# A helical minibinder against a Plectus sambesii amidase

The starting design is a 69-residue minibinder that lays its second helix across the target, an N-acetylmuramoyl-L-alanine amidase from Plectus sambesii (possibly a single domain of it). The following loop and third helix extend the interface. Every structure and outcome here is computed rather than measured, so even the most convincing binding effect remains a prediction.

Target sequence: MILLINAAFLLTTHLVMTTALNIVDWRNQTTYWDARTGGIYALVLHHTVTPTAQGTLDVLNTRRLSIHYIADKNGTIYQTVDEANRAWHTGTGVWGNFVDMNDVSVGIEIVNSGDEPFPEVQEMAVAALSKAIVGRYGILPKNIVSHADFDPRNKEDVSGYF

Starting design: MEDDDELAEELLREFEEEMEEEGGEFGAFLEFLFRILVLFRKDNPDFIDEDFLEERMRSYEERIREEEE

From the second helix, the binder's Phe29, Phe32 and Leu33 cover a patch that includes the target's Leu45, His46, His47, Ile110 and Phe118. The binder's Ile36, Leu39 and Phe40 follow a target helix carrying Glu123, Val126, Ala127 and Lys131, while its Arg35 and Asp43 form salt bridges to Glu123 and Lys131 respectively. Farther along the binder, Phe47, Ile48 and Phe52 gather around the target's Pro141, and Arg56 and Arg63 hydrogen-bond to the target's backbone.

Each mutant makes one or more swaps in the binder and is compared with the reference, the best design so far.

## 1. Positions 39 and 48

Q: What happens with glutamine in place of Leu39 and leucine in place of Ile48?

A: A large loss is predicted, and the starting design stays the reference. Leu39, in the second helix, rests against the target's Glu123 and Ala127, and Ile48, in the loop, against its Pro141. The mutant cannot be placed reliably on the target. Glutamine makes one contact polar and leucine reshapes the other, so either could be responsible.

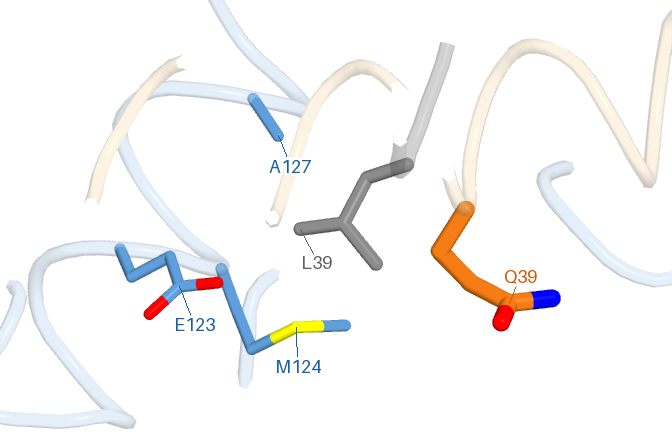
Glutamine in place of Leu39, overlaid on the earlier design's pose, with the old side chain gray, the new one orange and the target's Glu123, Met124 and Ala127 blue. Only one of the repeated predictions is pictured each time, with dashes for its possible hydrogen bonds; only those that persist from model to model count as bonds in the text.

## 2. Position 43

Q: How does the binder fare with glutamate in place of Asp43?

A: Computed binding goes up sharply, and this mutant becomes the reference. At the end of the second helix, aspartate already forms a salt bridge with the target's Lys131. Glutamate keeps it and also touches the target's Met17. The extra methylene probably lets the same charge meet the lysine more comfortably, and glutamate generally suits a helix better.

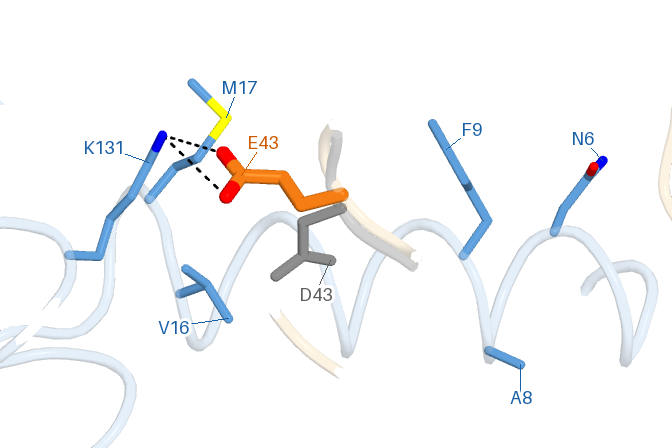
Glutamate in place of Asp43, with target residues including Val16, Met17 and Lys131.

## 3. Position 36

Q: What is the effect of glutamate in place of Ile36?

A: The swap is predicted to be very damaging and is dropped. Ile36 lies midway along the binding helix, against the target's Glu123 and Ala127. With glutamate, no dependable pose emerges. The likely problem is a negative charge set beside another, where a hydrocarbon side chain had covered the surface.

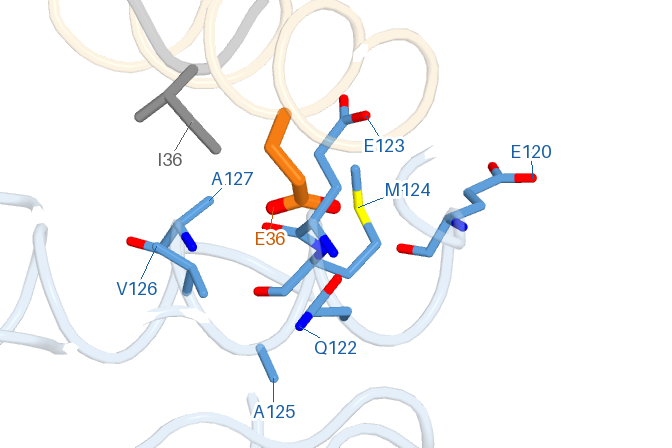
Glutamate in place of Ile36, overlaid on the earlier design's pose near the target's Glu123, Val126 and Ala127.

## 4. Position 56

Q: What follows from leucine in place of Arg56?

A: Computed binding goes down steeply, so arginine stays. From the third helix, Arg56 hydrogen-bonds to the backbone of the target's Ile144 and forms a salt bridge with its Asp149. Leucine can do neither, and the mutant's position on the target becomes uncertain. These polar links appear to anchor the helix.

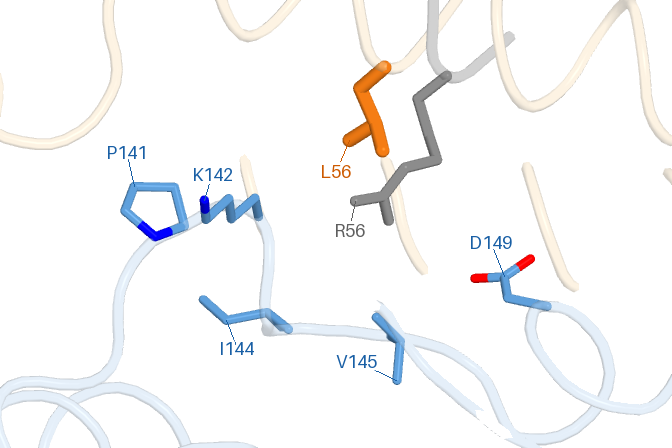
Leucine in place of Arg56, with target residues including Ile144, Val145 and Asp149.

## 5. Position 52

Q: What does tyrosine in place of Phe52 do?

A: It brings a large predicted loss and is not kept. Both rings sit in the third helix against the target's Pro141 and Lys142, and tyrosine even adds a hydrogen bond to the Pro141 backbone. The contacts do not explain the loss, a reminder that an extra hydrogen bond need not improve a design.

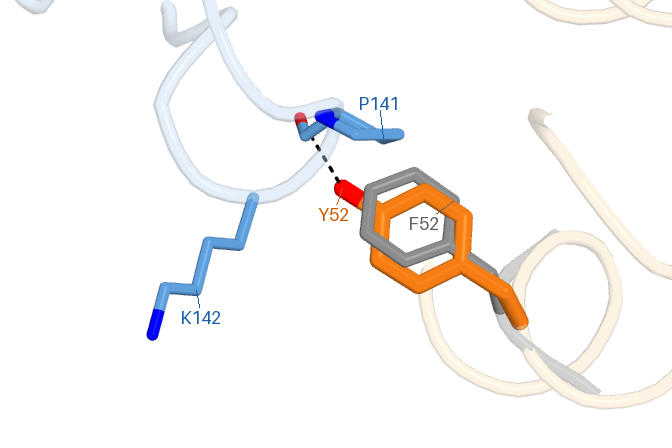
Tyrosine in place of Phe52, beside the target's Pro141 and Lys142.

## 6. Positions 29 and 43

Q: How does a mutant with tyrosine in place of Phe29 and leucine in place of Glu43 compare?

A: The pair is predicted to be severely damaging, leaving the reference unchanged. Phe29 nestles among the target's His46, His47, Phe118 and Ser146, while Glu43 pairs with its Lys131. No trustworthy arrangement is found for the mutant. Leucine cannot form the salt bridge and a hydroxyl may crowd the ring's site, but the two effects cannot be separated.

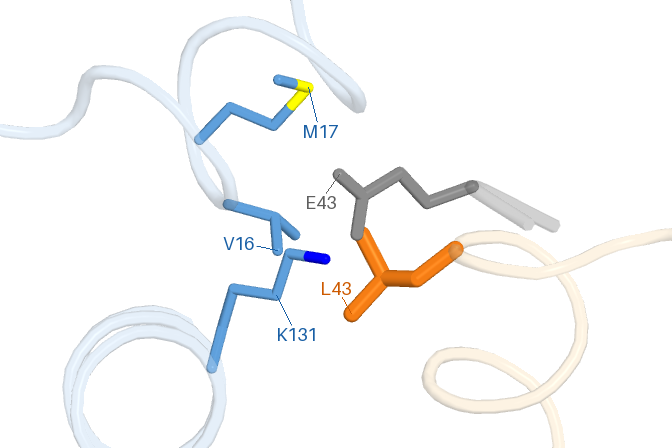
Leucine in place of Glu43, overlaid on the earlier design's pose near the target's Val16, Met17 and Lys131.

## 7. Positions 32, 40 and 63

Q: What comes of lysine in place of Phe32, tryptophan in place of Phe40 and valine in place of Arg63?

A: Computed binding goes far down, and none is retained. Phe32 covers the target's Ile110, Phe118, Glu123 and Val126; Phe40 fits against its Ala127, Ser130, Lys131 and Ile144; Arg63 hydrogen-bonds to its Ala148 backbone. The mutant has no well-defined pose. A charge on a greasy patch, a bulkier ring and a lost hydrogen-bond donor are all possible causes.

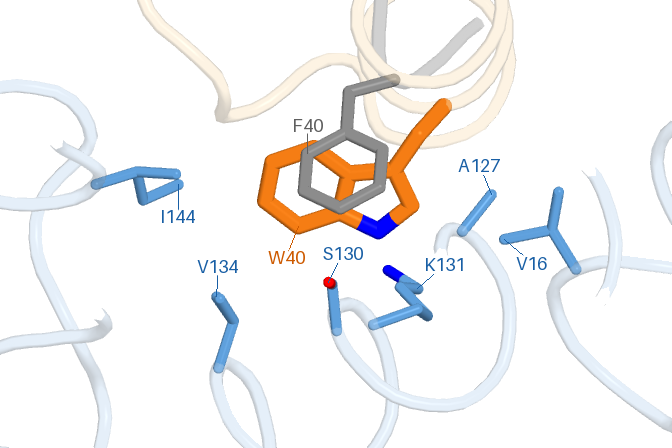
Tryptophan in place of Phe40, overlaid on the earlier design's pose among target residues including Ala127, Ser130, Lys131 and Ile144.

## 8. Position 29

Q: What is the result of serine in place of Phe29?

A: A loss is predicted, and phenylalanine stays. Serine hydrogen-bonds to the target's His47 but gives up the ring's packing against His46, His47, Phe118 and Ser146. The binder's Leu33 and Leu37 pick up contacts with the target's Ile144, and Leu33 with Val145 too. These apparently cannot make up for the space left by the ring.

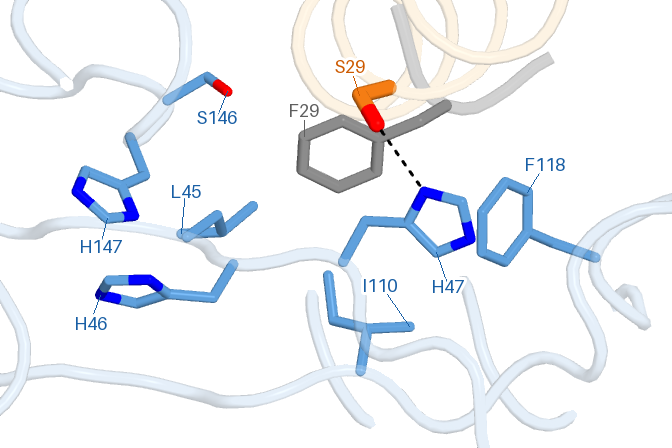
Serine in place of Phe29, with target residues including His46, His47, Phe118 and Ser146.

## 9. Positions 28 and 47

Q: What happens with leucine in place of Ala28 and tyrosine in place of Phe47?

A: Together they are predicted to be advantageous, and both join Glu43 in the new reference. Ala28, in the second helix, only grazes the target's Phe118, whereas the longer leucine rests on its Glu116. In the binder's loop, tyrosine preserves the ring's contacts with the target's Val134, Pro141 and Ile144 and adds a hydrogen bond to the Ile139 backbone. Either swap, or both, could supply the gain.

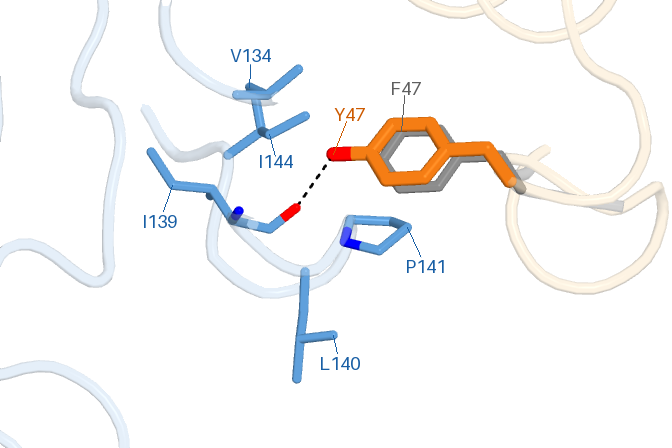
Tyrosine in place of Phe47, with target residues including Val134, Ile139, Pro141 and Ile144.

## 10. Positions 30 and 36

Q: What do glutamine in place of Leu30 and valine in place of Ile36 do together?

A: Computed binding goes down, and the reference stands. Glutamine loses Leu30's faint contact with the target's Ala148. Valine, a carbon shorter than isoleucine, leaves the target's Glu123 and only brushes Ala127. Elsewhere, the binder's Phe29 loses the target's Ser146, and Arg56 and Arg63 rearrange their polar contacts. Thinner packing at position 36 is a reasonable explanation, though it is not isolated.

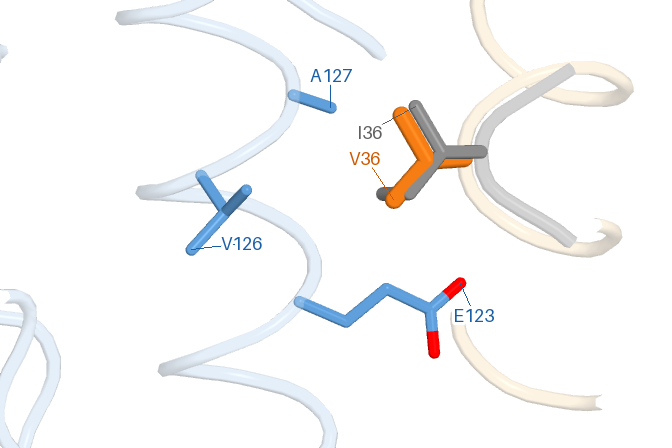
Valine in place of Ile36, beside the target's Glu123, Val126 and Ala127.

## 11. Positions 26, 32 and 57

Q: How does the design respond to arginine in place of Phe26, methionine in place of Phe32 and leucine in place of Met57?

A: The set is predicted to be tolerated, with no real change, and is not adopted. Arginine gives up Phe26's packing on the target's His147 and Ala148 for a light touch on Ala148. Methionine still covers the target's Ile110, Phe118 and Glu123, while the binder's Ile36 takes over Val126. Position 57 makes no lasting contact either way. A flexible hydrophobic chain seems able to stand in for the ring at 32.

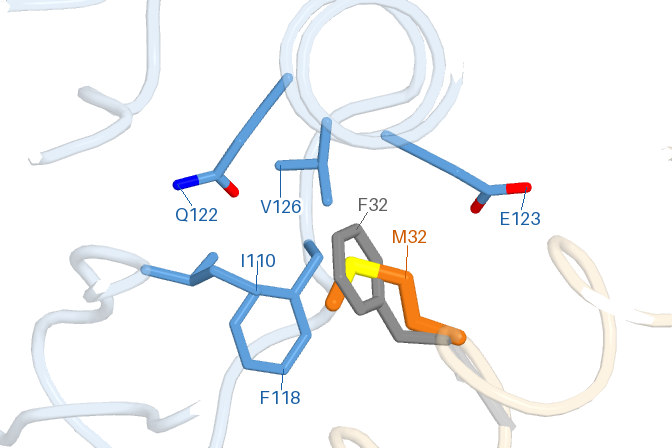
Methionine in place of Phe32, with target residues including Ile110, Phe118, Glu123 and Val126.

## 12. Positions 32, 33 and 50

Q: What about methionine in place of Phe32, valine in place of Leu33 and methionine in place of Glu50?

A: This is a predicted gain, and all three swaps enter the reference. Met32 again covers the target's Ile110, Phe118 and Glu123, and Val33 keeps leucine's contact with its Leu45. Position 50, in the third helix, has no persistent partner before or after. New contacts join the binder's Glu25, Phe29 and Ile36 to the target's His47, Leu45 and Val126 respectively. Slimmer side chains may let the helix settle closer, but no single swap can take the credit.

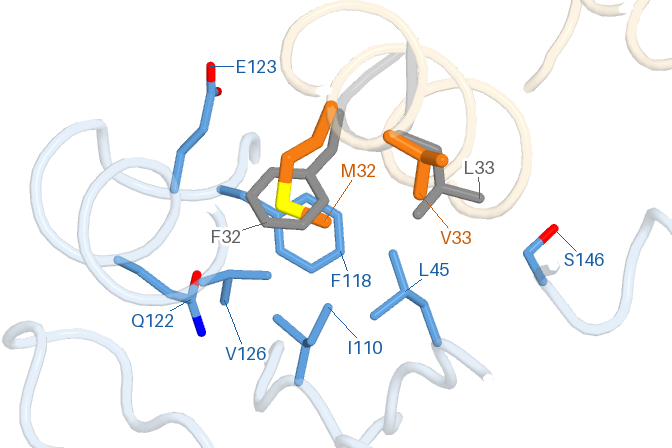
Methionine in place of Phe32 and valine in place of Leu33, with target residues including Leu45, Ile110, Phe118 and Glu123.

## 13. Position 40

Q: What is the outcome of methionine in place of Phe40?

A: It is predicted to be damaging, so the ring remains. Methionine keeps the target's Ser130 and Lys131 but loses Ile144, as does the binder's Leu37. Phenylalanine's broad, rigid face probably bridges the target's helix and neighbouring strand better than a narrow chain can.

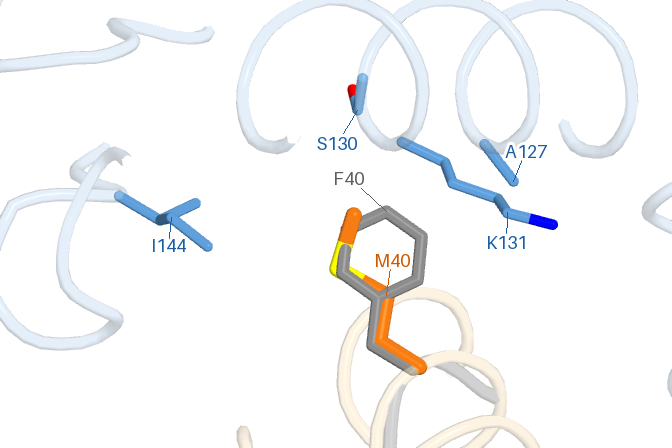
Methionine in place of Phe40, with the old binder overlaid on the new pose near the target's Ala127, Ser130, Lys131 and Ile144.

## 14. Positions 25, 29 and 60

Q: What results from tyrosine in place of Glu25, asparagine in place of Phe29 and asparagine in place of Tyr60?

A: The predicted loss is large, and the swaps are discarded. Glu25 lies against the target's His47 and Gly114, whereas tyrosine only skims His47. Asn29 hydrogen-bonds to the target's Leu45 backbone and retains His46 and Ser146, but loses His47 and Phe118. Position 60, in the third helix, makes only marginal contact in either form. The missing ring at 29 is a likely contributor, given the serine result, though the other swaps may add to it.

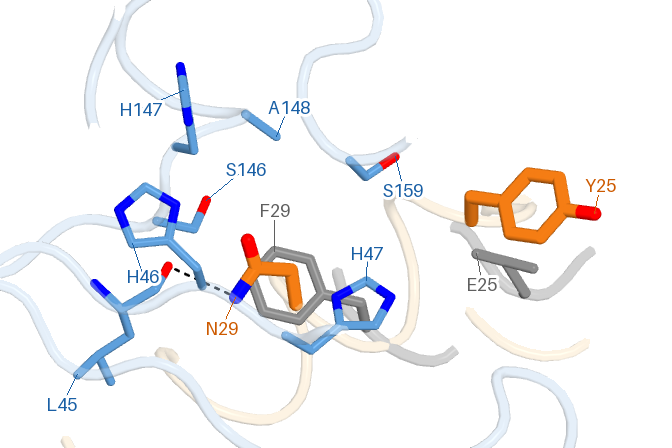
Asparagine in place of Phe29 and tyrosine in place of Glu25, with target residues including Leu45, His46, His47 and Ser146.

## 15. Positions 28 and 43

Q: How do phenylalanine in place of Leu28 and glutamine in place of Glu43 fare?

A: Computed binding goes down, and neither is carried forward. Phenylalanine spreads beyond leucine's contact with the target's Glu116 to cover Asp115 through Phe118. Glutamine turns the salt bridge with the target's Lys131 into a neutral hydrogen bond. Losing the charge may outweigh the wider packing, although the larger ring could carry its own cost.

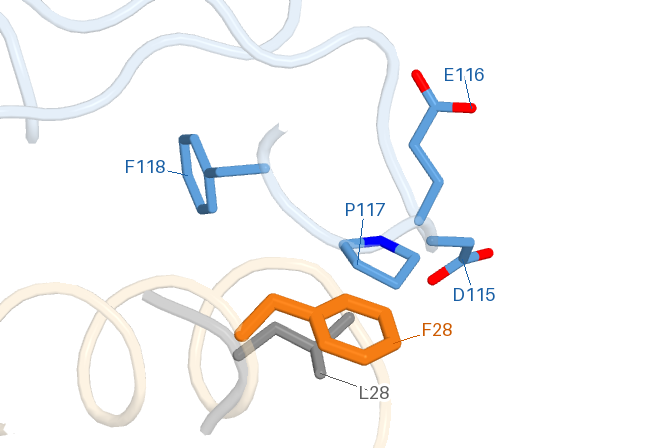
Phenylalanine in place of Leu28, beside the target's Asp115, Glu116, Pro117 and Phe118.

## 16. Position 63

Q: What does histidine in place of Arg63 do?

A: Computed binding stays about level, and the reference keeps arginine. From the third helix, Arg63 lies against the target's Ala148 and Asp149 and hydrogen-bonds to their backbone. Histidine retains only the packing on Ala148. These hydrogen bonds, at the edge of the interface, seem to contribute little overall.

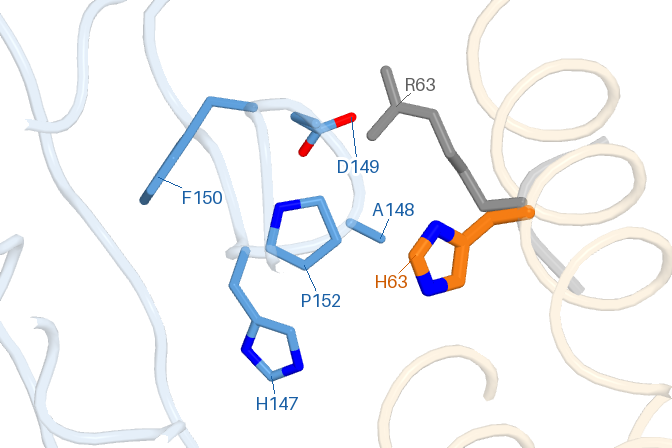
Histidine in place of Arg63, with target residues including Ala148, Asp149 and Phe150.

## 17. Positions 5 and 25

Q: What follows from isoleucine in place of Asp5 and alanine in place of Glu25?

A: The pair gives a predicted loss and is set aside. Position 5, in the first helix, does not engage the target with either residue. Alanine gives up Glu25's contacts with the target's His47 and Gly114, instead touching Asp115 and making a backbone hydrogen bond with it. The shorter side chain is the more direct suspect, but isoleucine could affect the binder's own fold.

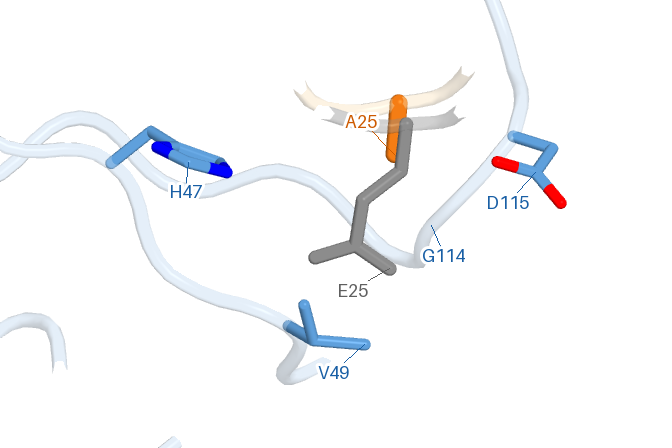
Alanine in place of Glu25, with the target's His47, Val49, Gly114 and Asp115.

## 18. Position 26

Q: What is the effect of arginine in place of Phe26 on its own?

A: It is predicted to be tolerated, without an advantage, so the reference holds. Phenylalanine rests on the target's His147 and Ala148, which arginine only grazes, and the binder's Glu25 loses the target's His47. Together with mutant 11, this suggests that the ring at 26 is dispensable.

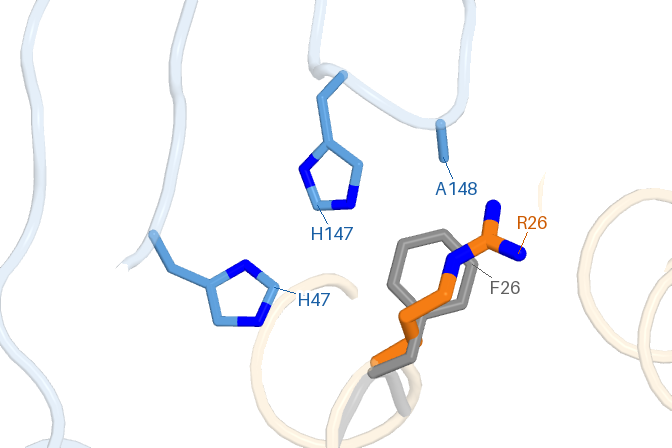
Arginine in place of Phe26, beside the target's His47, His147 and Ala148.

## The best design

Mutant 12 is the best overall, with a confidently modelled interface and a large predicted gain over the start. It carries Leu28, Met32, Val33, Glu43, Tyr47 and Met50.

Final sequence: MEDDDELAEELLREFEEEMEEEGGEFGLFLEMVFRILVLFRKENPDYIDMDFLEERMRSYEERIREEEE

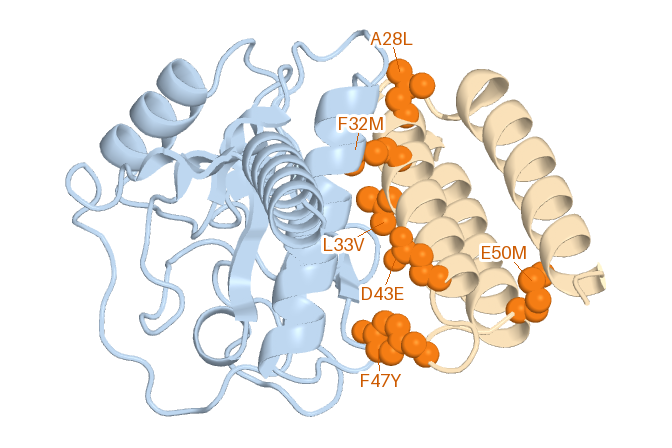
The whole final complex, with the target pale blue, the binder pale orange and the side chains that differ from the start as orange spheres.

## What this target wants from a binder

The predictions favor a hydrophobic face on the binder's second helix. Phenylalanine suits position 29, against the target's His46, His47 and Phe118, and position 40, where it reaches the target's Ile144. Isoleucine suits position 36, beside the target's Glu123 and Ala127. Methionine at 32 and valine at 33 fit between them, and leucine at 28 with tyrosine at 47 is favored as a pair.

They also favor two charged anchors: the binder's Glu43 for the target's Lys131, and its Arg56 for the target's Asp149 and Ile144 backbone. Binder positions 26 and 63 look more forgiving, while combined swaps tentatively support keeping Glu25, Leu39 and Ile48.

The predictions argue against a small polar residue at binder position 29, a negative charge at 36, methionine at 40, tyrosine at 52 and leucine at 56. Removing the charge at 43 is suspect too, though it is tested only alongside other swaps. Across these mutants, a new hydrogen bond accompanies a predicted gain only when the existing packing is preserved, and even then it is no guarantee.